The target is Amidase domain-containing protein: MRYERRQDAAYRAGQLAVTNLQAALALAGLVLPSLSNDGPVGCRGLVRLGGCSTDLANRLAEVIAAGAHALQDR

The starting antibody Fv, numbered sequentially along each chain: VH: QVQLVQSGAEVKKPGASVKVSCKASGYTFTEFFMHWVRQAPGQGLEWMGNIDPEDGDTNYAEKFKNRVTMTRDTSISTAYMELSRLRSDDTAVYYCARESYYSPLGYWGQGTLVTVSS VL: DIVMTQSPLSLPVTPGEPASISCRSSQNLRYKDVNDLLEWYLQKPGQSPQLLIYKASNRASGVPDRFSGSGSGTDFTLKISRVEAEDVGVYYCFQFRHSPPTFGQGTKVEIK

Backbone model:
């Protein structure tokens, strides 16, 4: 069924997103302890990042800011 | 905040068509599916279909597939539901409902009464 | 179409008393052994429906803790530990595991 195929695709996209995010975080030595694929929601995916320590949040902000600056130099 | 404001009540004759609008504000319109649900007077809720406002792709309940058309205009953040070949048992309040992060029907419009009578 | 059967259809209550509403699905609502795609809605008189419970047991934002959902697969229950006057209206269960998504018939909760 078309609806169910969209639902399955949304779930697979969530799994891929979790995997990609875990890998990227690992490059920075970071782990989001509550990261999970919480979909499907209707025909849409959902990834929950979860709670983390303030130290982790600040380190994540530093990595994101550094990456954003690097993209500006392109 | 998120608001869904629907067009006003309509009275139609059998055989006519009706097009209900749902204007969205307070969020990025193309980010969430829009659903349409109706409720006949004194009756329960009935899902009619949805639309992905990003590309206009739709899913219709089989009951309505041959009579319903759902569209959107992203330039004015508005979704539309058109129901054709109306009959008296199409008299209902028609709701638009936007997905939230956790639920397909997280936010609801105020409803639009469509009355079909001869 | 998946049939969602609610019981009772009418539930007169005295404020302060508990209430319980059953919802049974004609097919299993569990998605890949992860979540039951089952929700509960309340439609207060003259209002649009509002989400109470998602994934069978999680309260939506702003929903008081006197509301709880339980069950899995095909059998689900909504409980109100102590009914308040503001809880009157029609309660619907809703499934979106299977196409088309379908609602139960509704349970009208009213003060007796």
């Amino acid at each position: 069924m078309r609806y169910e195929r969209r639902q399955d695709a949304a779930y697979r996209a969530g799994q891929l997103a979790v995997t990609n995010l875990q890998a990227a975080l690992a490059l920075a030595g970071l782990v989001l302890p509550s990261l999970s694929n919480d979909g499907p929601v209707g025909c849409r995916g959902l990834v929950r990042l979860g709670g983390c320590s303030t130290d982790l949040a600040n380190r994540l902000a530093e990595v994101i800011a550094a990456g954003a600056h690097a993209l500006q130099d392109r | 905040q998120v608001q869904l404001v629907q067009s006003g009540a309509e009275v139609k004759k059998p055989g006519a068509s009706v097009k209900v609008s749902c204007k969205a504000s307070g969020y990025t319109f193309t980010e969430f599916f829009m659903h349409w649900v109706r409720q006949a007077p004194g009756q329960g809720l009935e899902w009619m279909g949805n639309i992905d406002p990003e590309d206009g792709d739709t899913n219709y309940a089989e009951k309505f597939k041959n009579r319903v058309t759902m569209t959107r205009d992203t330039s004015i953040s508005t979704a539309y539901m058109e129901l054709s070949r109306l009959r008296s048992d199409d008299t209902a309040v028609y709701y638009c409902a936007r997905e939230s992060y956790y639920s397909p029907l997280g936010y609801w419009g105020q409803g639009t009464l469509v009355t079909v009578s001869s | 179409d998946i049939v969602m059967t609610q019981s009772p259809l009418s539930l007169p209550v005295t404020p302060g008393e508990p209430a319980s509403i059953s919802c049974r699905s004609s097919q299993n609502l569990r998605y890949k052994d992860v979540n039951d795609l089952l929700e509960w809605y309340l439609q207060k008189p003259g209002q649009s429906p509002q989400l109470l419970i998602y994934k069978a047991s999680n309260r939506a934002s702003g929903v008081p803790d006197r509301f709880s959902g339980s069950g899995s697969g095909t059998d689900f229950t909504l409980k109100i530990s102590r009914v308040e006057a503001e809880d009157v209206g029609v309660y619907y269960c809703f499934q979106f595991r299977h196409s088309p998504p379908t609602f139960g018939q509704g349970t009208k909760v009213e003060i007796k």

Every structure and binding verdict here comes from computation, not from experiment.

## Variant 1

Q: What does H:p.Ser103Thr/L:p.Leu37Phe do? (H: and L: mark the antibody's heavy and light chains; target residues have no prefix.)

A: It ranks worse than the start, which remains the current lead. In CDR-L1, L:Phe37 rests against Pro40, which leucine only grazed, while H:Thr103 in CDR-H3 stays marginal. L:Phe96 loses its packing against Val41, so the added bulk may disturb its neighbours.

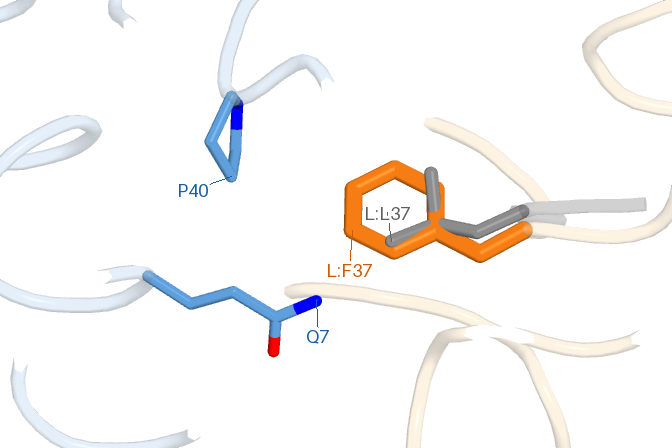
L:p.Leu37Phe, with the old side chain gray, the new one orange, and target residues Gln7 and Pro40 blue. Here and below, any dashes link polar atoms that lie close in one sampled model; some don't hold up in repeat predictions, and the text doesn't count them.

## Variant 2

Q: How does H:p.Asn59His/H:p.Pro104Gly fare?

A: It is a predicted loss. H:His59 in CDR-H2 gains packing against Tyr3, but H:Gly104 gives up proline's faint contact with Val41 and Gly42. The salt bridge from H:Asp57 to Arg6 also disappears. Glycine may loosen CDR-H3, though either edit could be responsible.

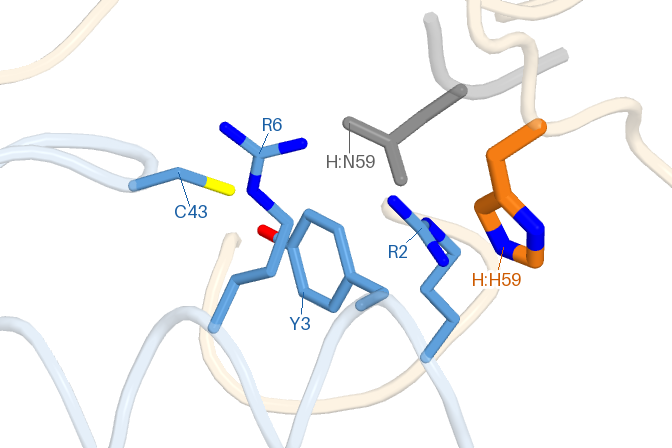
H:p.Asn59His beside Arg2, Tyr3, Arg6 and Cys43.

## Variant 3

Q: What about H:p.Pro104Leu/L:p.Phe96Tyr?

A: This variant ranks better and becomes the current lead. H:Leu104 settles against Val41, which proline hardly reached, and H:Asn59 gains a hydrogen bond to Arg6. In CDR-L3, L:Tyr96 keeps phenylalanine's contacts with Tyr3, Gln7, Val41 and Gly42. Better hydrophobic packing is a plausible explanation, but neither edit is tested alone.

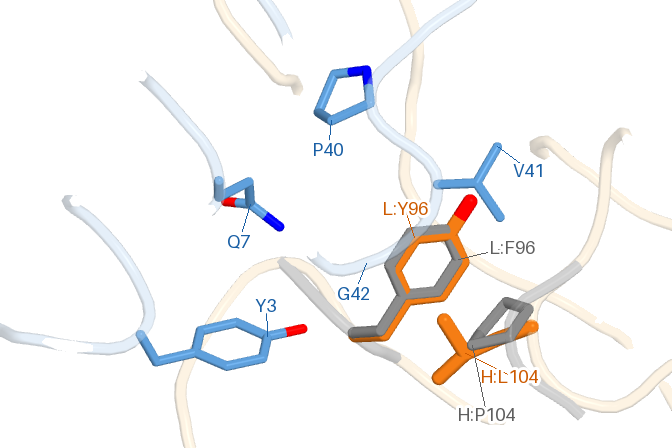
H:p.Pro104Leu/L:p.Phe96Tyr with Tyr3, Gln7, Val41 and Gly42.

## Variant 4

Q: Where does H:p.Tyr102Asp/L:p.His98Lys rank?

A: Higher, and both edits are carried forward. H:Asp102 trades tyrosine's packing against Leu46 for a salt bridge with Arg48, an attraction that may outweigh sitting near the similarly negative Asp38. L:Lys98, like the histidine before it, only brushes Tyr3 and Glu4.

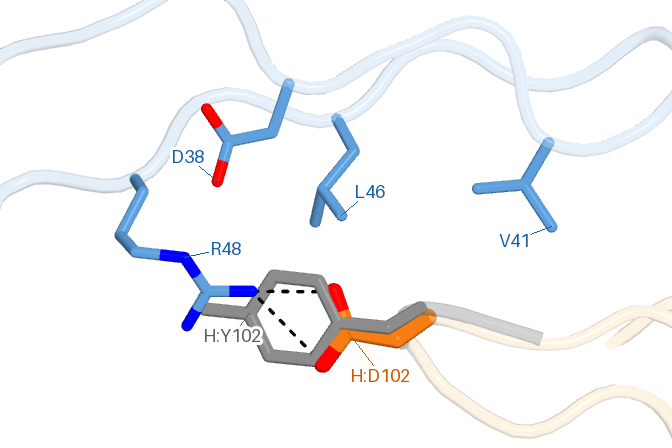
H:p.Tyr102Asp among Asp38, Val41, Leu46 and Arg48.

## Variant 5

Q: What happens with H:p.Asp57Asn/H:p.Ser103Pro?

A: The predicted loss is large. Neutral H:Asn57 forfeits aspartate's salt bridges to Arg2 and Arg6. H:Pro103 makes little contact, but nearby H:Tyr101 loses its backbone hydrogen bond to Arg44. The missing charge in CDR-H2, proline's constraint on CDR-H3, or both could be to blame.

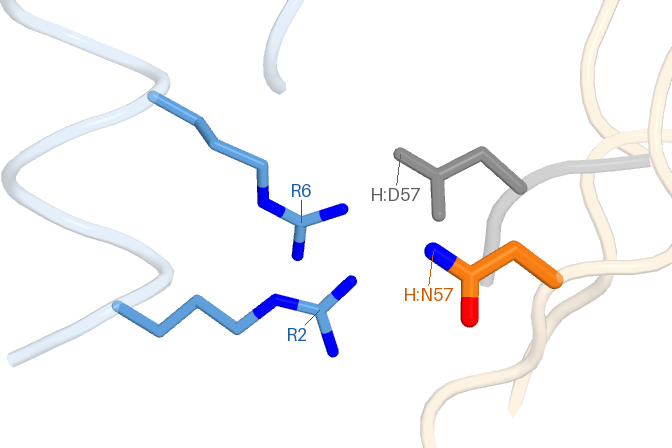
H:p.Asp57Asn beside Arg2 and Arg6.

## Variant 6

Q: How does H:p.Glu99Pro/L:p.Tyr31Phe compare with the current lead?

A: It is expected to be a weaker binder. Proline removes the salt bridge between H:Glu99 in CDR-H3 and Arg44, and H:Ser100 loses its backbone hydrogen bond to that arginine. L:Phe31 still lies against Gln7, Tyr11 and Pro40, but lacks the hydroxyl that bonded to Asp8. A new salt bridge from L:Lys32 to Asp8 apparently cannot compensate.

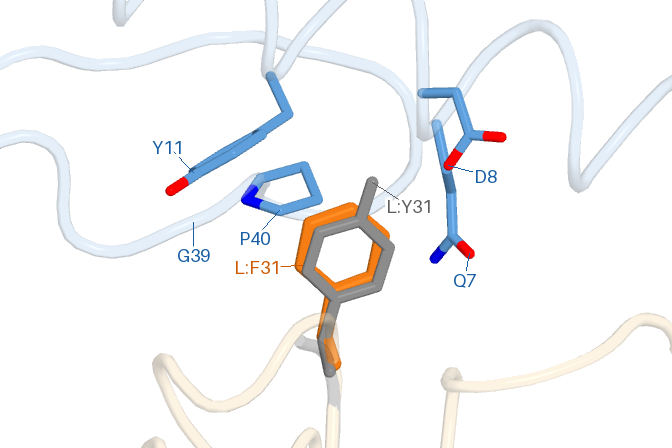
L:p.Tyr31Phe with Gln7, Asp8, Tyr11 and Pro40.

## Variant 7

Q: What comes of H:p.Phe33Ile/H:p.Leu104Met?

A: The ranking is about the same, so the current lead stays. In CDR-H1, H:Ile33 loses the aromatic ring's contact with Cys43. H:Met104 lies against Gly42 where leucine met Val41, suggesting that another sizeable hydrophobic side chain can serve here.

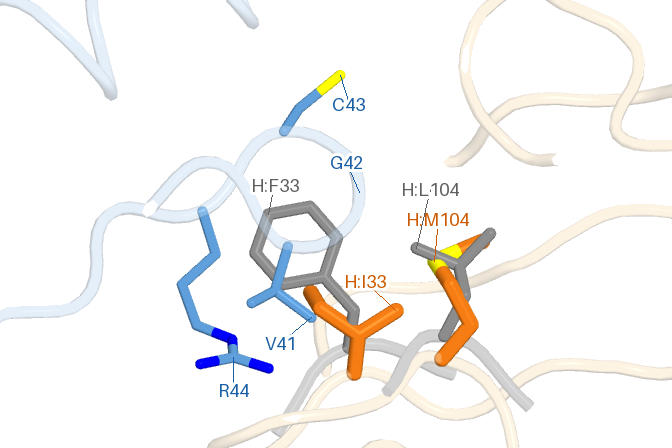
H:p.Phe33Ile/H:p.Leu104Met along Val41, Gly42, Cys43 and Arg44.

## Variant 8

Q: And H:p.Tyr101Phe/L:p.Ser99Phe?

A: It ranks roughly level and is not kept. H:Phe101 retains the backbone hydrogen bond to Arg44 but loses contact with Leu46. L:Phe99 meets Tyr3 as serine did, without the backbone hydrogen bond to Glu4. New contacts, from H:Phe32 to Arg44 and H:Asn59 to Arg2, may offset the losses.

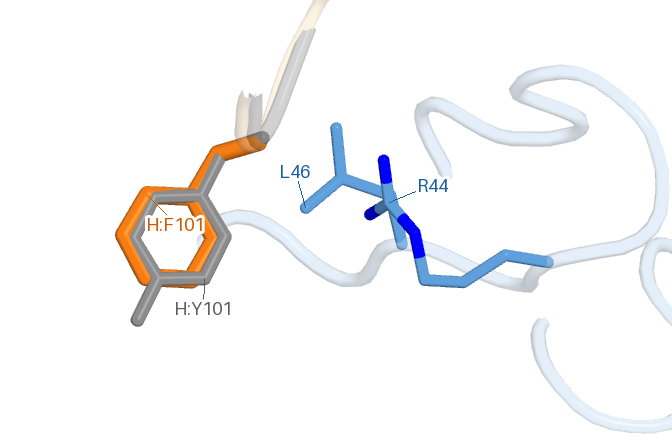
H:p.Tyr101Phe near Arg44 and Leu46.

## Variant 9

Q: What is the effect of H:p.Ser103Thr/L:p.Pro101Leu?

A: A predicted gain makes this the current lead. L:Leu101 in CDR-L3 presses against Tyr3, which proline only skimmed, and H:Asn59 joins it there. Contact with Asp38 passes from L:Lys55 to L:Val34 and L:Asn35. H:Thr103 remains at the fringe of Val41 and Arg44, so covering Tyr3's ring seems the likelier cause, though the pairing leaves that unproven.

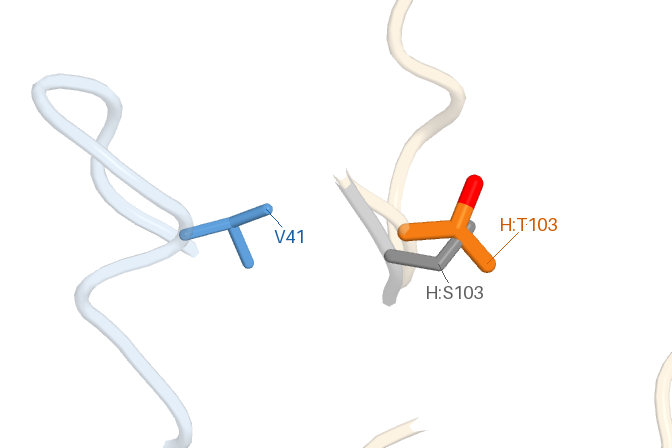
H:p.Ser103Thr next to Val41.

## Variant 10

Q: How does L:p.Lys32Leu/L:p.Arg97Met perform?

A: Little change is predicted, and neither edit is adopted. L:Leu32 leans on Tyr11 as lysine did, suggesting that this contact relies on the carbon chain more than the charge. L:Met97 gives up arginine's hydrogen bonding to Gln7 at no evident net cost.

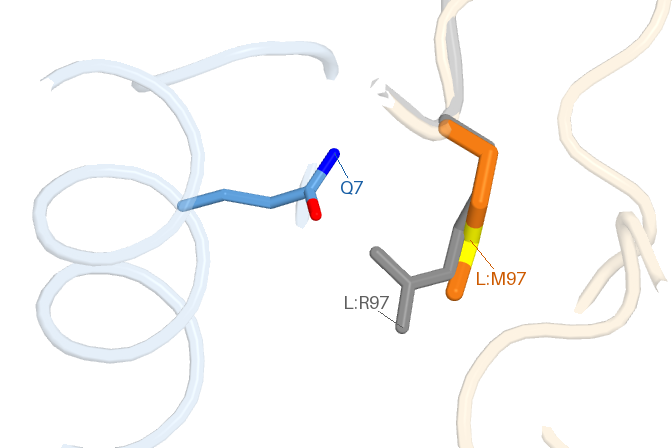
L:p.Arg97Met beside Gln7.

## Variant 11

Q: Does H:p.Glu99Asp/H:p.Asp102Met help or hurt?

A: It is expected to hurt. The shorter H:Asp99 still forms a salt bridge with Arg44, while H:Met102 exchanges the Arg48 salt bridge for packing against Leu46. This reverses the trade in variant 4 and suggests that charge suits H:102 better, although shortening H:Glu99 may also contribute.

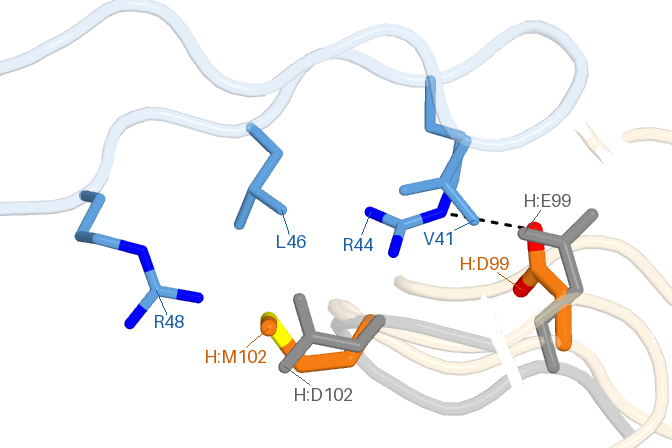
H:p.Glu99Asp/H:p.Asp102Met with Arg44, Leu46 and Arg48.

## Variant 12

Q: Where does H:p.Glu99Asn/H:p.Leu104Ala land?

A: It ranks lower. Uncharged H:Asn99 loses the salt bridge to Arg44, which pairs with H:Asp52 instead and swaps its backbone hydrogen bond partners from CDR-H3 to CDR-H1. Small H:Ala104 scarcely reaches Val41. Both changes plausibly loosen CDR-H3's hold on this target loop.

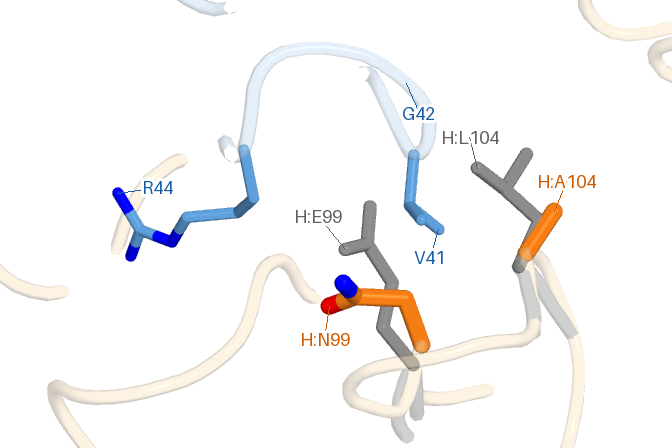
H:p.Glu99Asn/H:p.Leu104Ala near Val41, Gly42 and Arg44.

## Variant 13

Q: What does H:p.Thr103Glu/L:p.Tyr96Arg bring?

A: A weaker binder is expected. The edited residues' contacts do not explain why: H:Glu103 stays peripheral, and L:Arg96 keeps the backbone hydrogen bonds to Tyr3 and Gln7 while adding packing against Val41. The cost may be indirect, since H:Asn59 slips off Tyr3, and L:Val34 and L:Asn35 release Asp38.

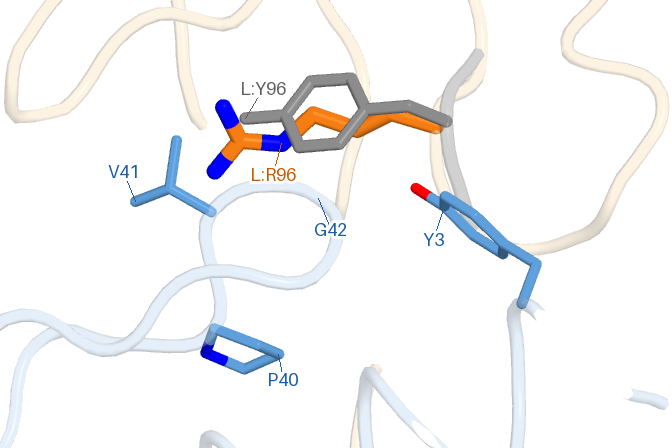
L:p.Tyr96Arg among Tyr3, Pro40, Val41 and Gly42.

## Variant 14

Q: How about H:p.Glu99Asn/L:p.Val34Gly?

A: This pair ranks worse. As in variant 12, Arg44 turns to H:Asp52, losing its salt bridge at H:99 and its backbone hydrogen bonds with H:Ser100 and H:Tyr101. The repetition suggests that glutamate holds the arginine in place, though L:Gly34 also sacrifices valine's packing against Asp38.

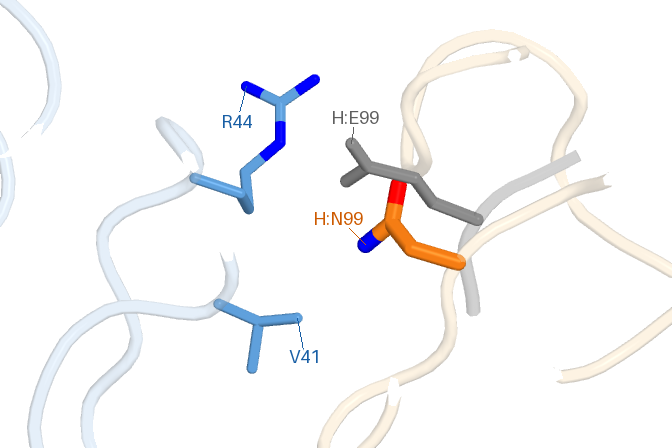
H:p.Glu99Asn with Val41 and Arg44.

## Variant 15

Q: What follows from H:p.Tyr101Asn/H:p.Thr103Ser?

A: It roughly ties with the current lead, which stays. H:Asn101 preserves the backbone hydrogen bond to Arg44, which needs no aromatic ring. H:Ser103 is as peripheral as threonine, consistent with L:Leu101 having driven the predicted gain in variant 9.

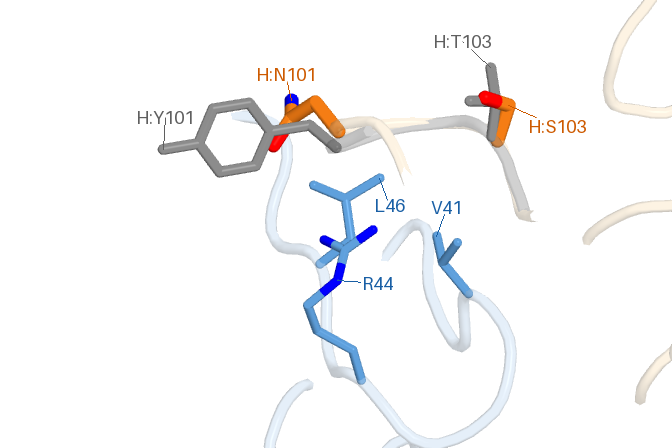
H:p.Tyr101Asn/H:p.Thr103Ser near Val41, Arg44 and Leu46.

## Variant 16

Q: How does H:p.Glu31Asp/H:p.Asp57Asn rank?

A: About the same, and it is not carried forward. Either acid at H:31 in CDR-H1 only grazes Arg44, while H:Asn57 again loses the salt bridges to Arg2 and Arg6. These look dispensable here, which casts suspicion on H:Pro103 in variant 5, although the surrounding design differs.

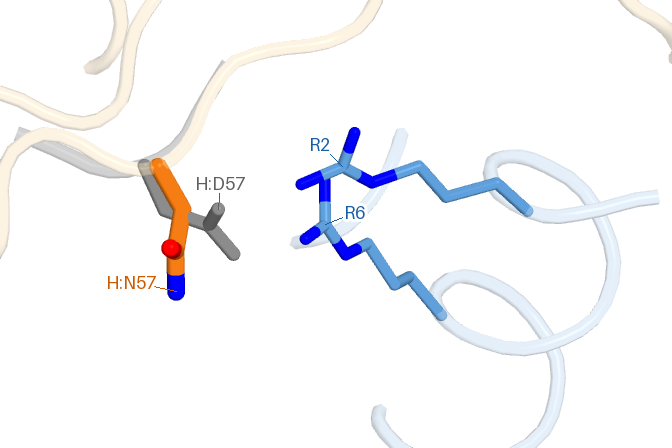
H:p.Asp57Asn with Arg2 and Arg6.

## The resulting design

The best design overall is variant 9, which ranks far better than the start. It combines H:p.Tyr102Asp/H:p.Ser103Thr/H:p.Pro104Leu with L:p.Phe96Tyr/L:p.His98Lys/L:p.Pro101Leu.

Its sequence: VH: QVQLVQSGAEVKKPGASVKVSCKASGYTFTEFFMHWVRQAPGQGLEWMGNIDPEDGDTNYAEKFKNRVTMTRDTSISTAYMELSRLRSDDTAVYYCARESYDTLLGYWGQGTLVTVSS VL: DIVMTQSPLSLPVTPGEPASISCRSSQNLRYKDVNDLLEWYLQKPGQSPQLLIYKASNRASGVPDRFSGSGSGTDFTLKISRVEAEDVGVYYCFQYRKSPLTFGQGTKVEIK

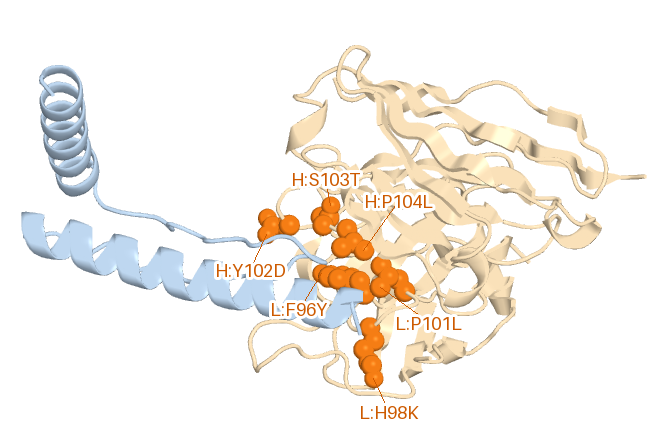
The whole final complex, with the target pale blue, the binder pale orange, and side chains that differ from the start as orange spheres.

## What this target wants

Because the edits come in pairs, preferences at single positions are inferences. The predictions favor an acidic CDR-H3 facing the target's loop arginines: glutamate at H:99 for Arg44, supported by backbone hydrogen bonds at H:100 and H:101, and aspartate at H:102 for Arg48.

They also favor sizeable hydrophobic side chains, with leucine or methionine at H:104 beside Val41 and Gly42, and leucine at L:101 against Tyr3. Along the target's helix, L:Tyr31 supplies a ring for packing and a hydroxyl for Asp8, while L:Tyr96 makes backbone hydrogen bonds to Tyr3 and Gln7. The side chains at H:101, L:32 and L:97 appear more forgiving.

The predictions argue against removing the charge at H:99 or H:102, shrinking H:104 to alanine or glycine and, less certainly, placing proline at H:103 or arginine at L:96.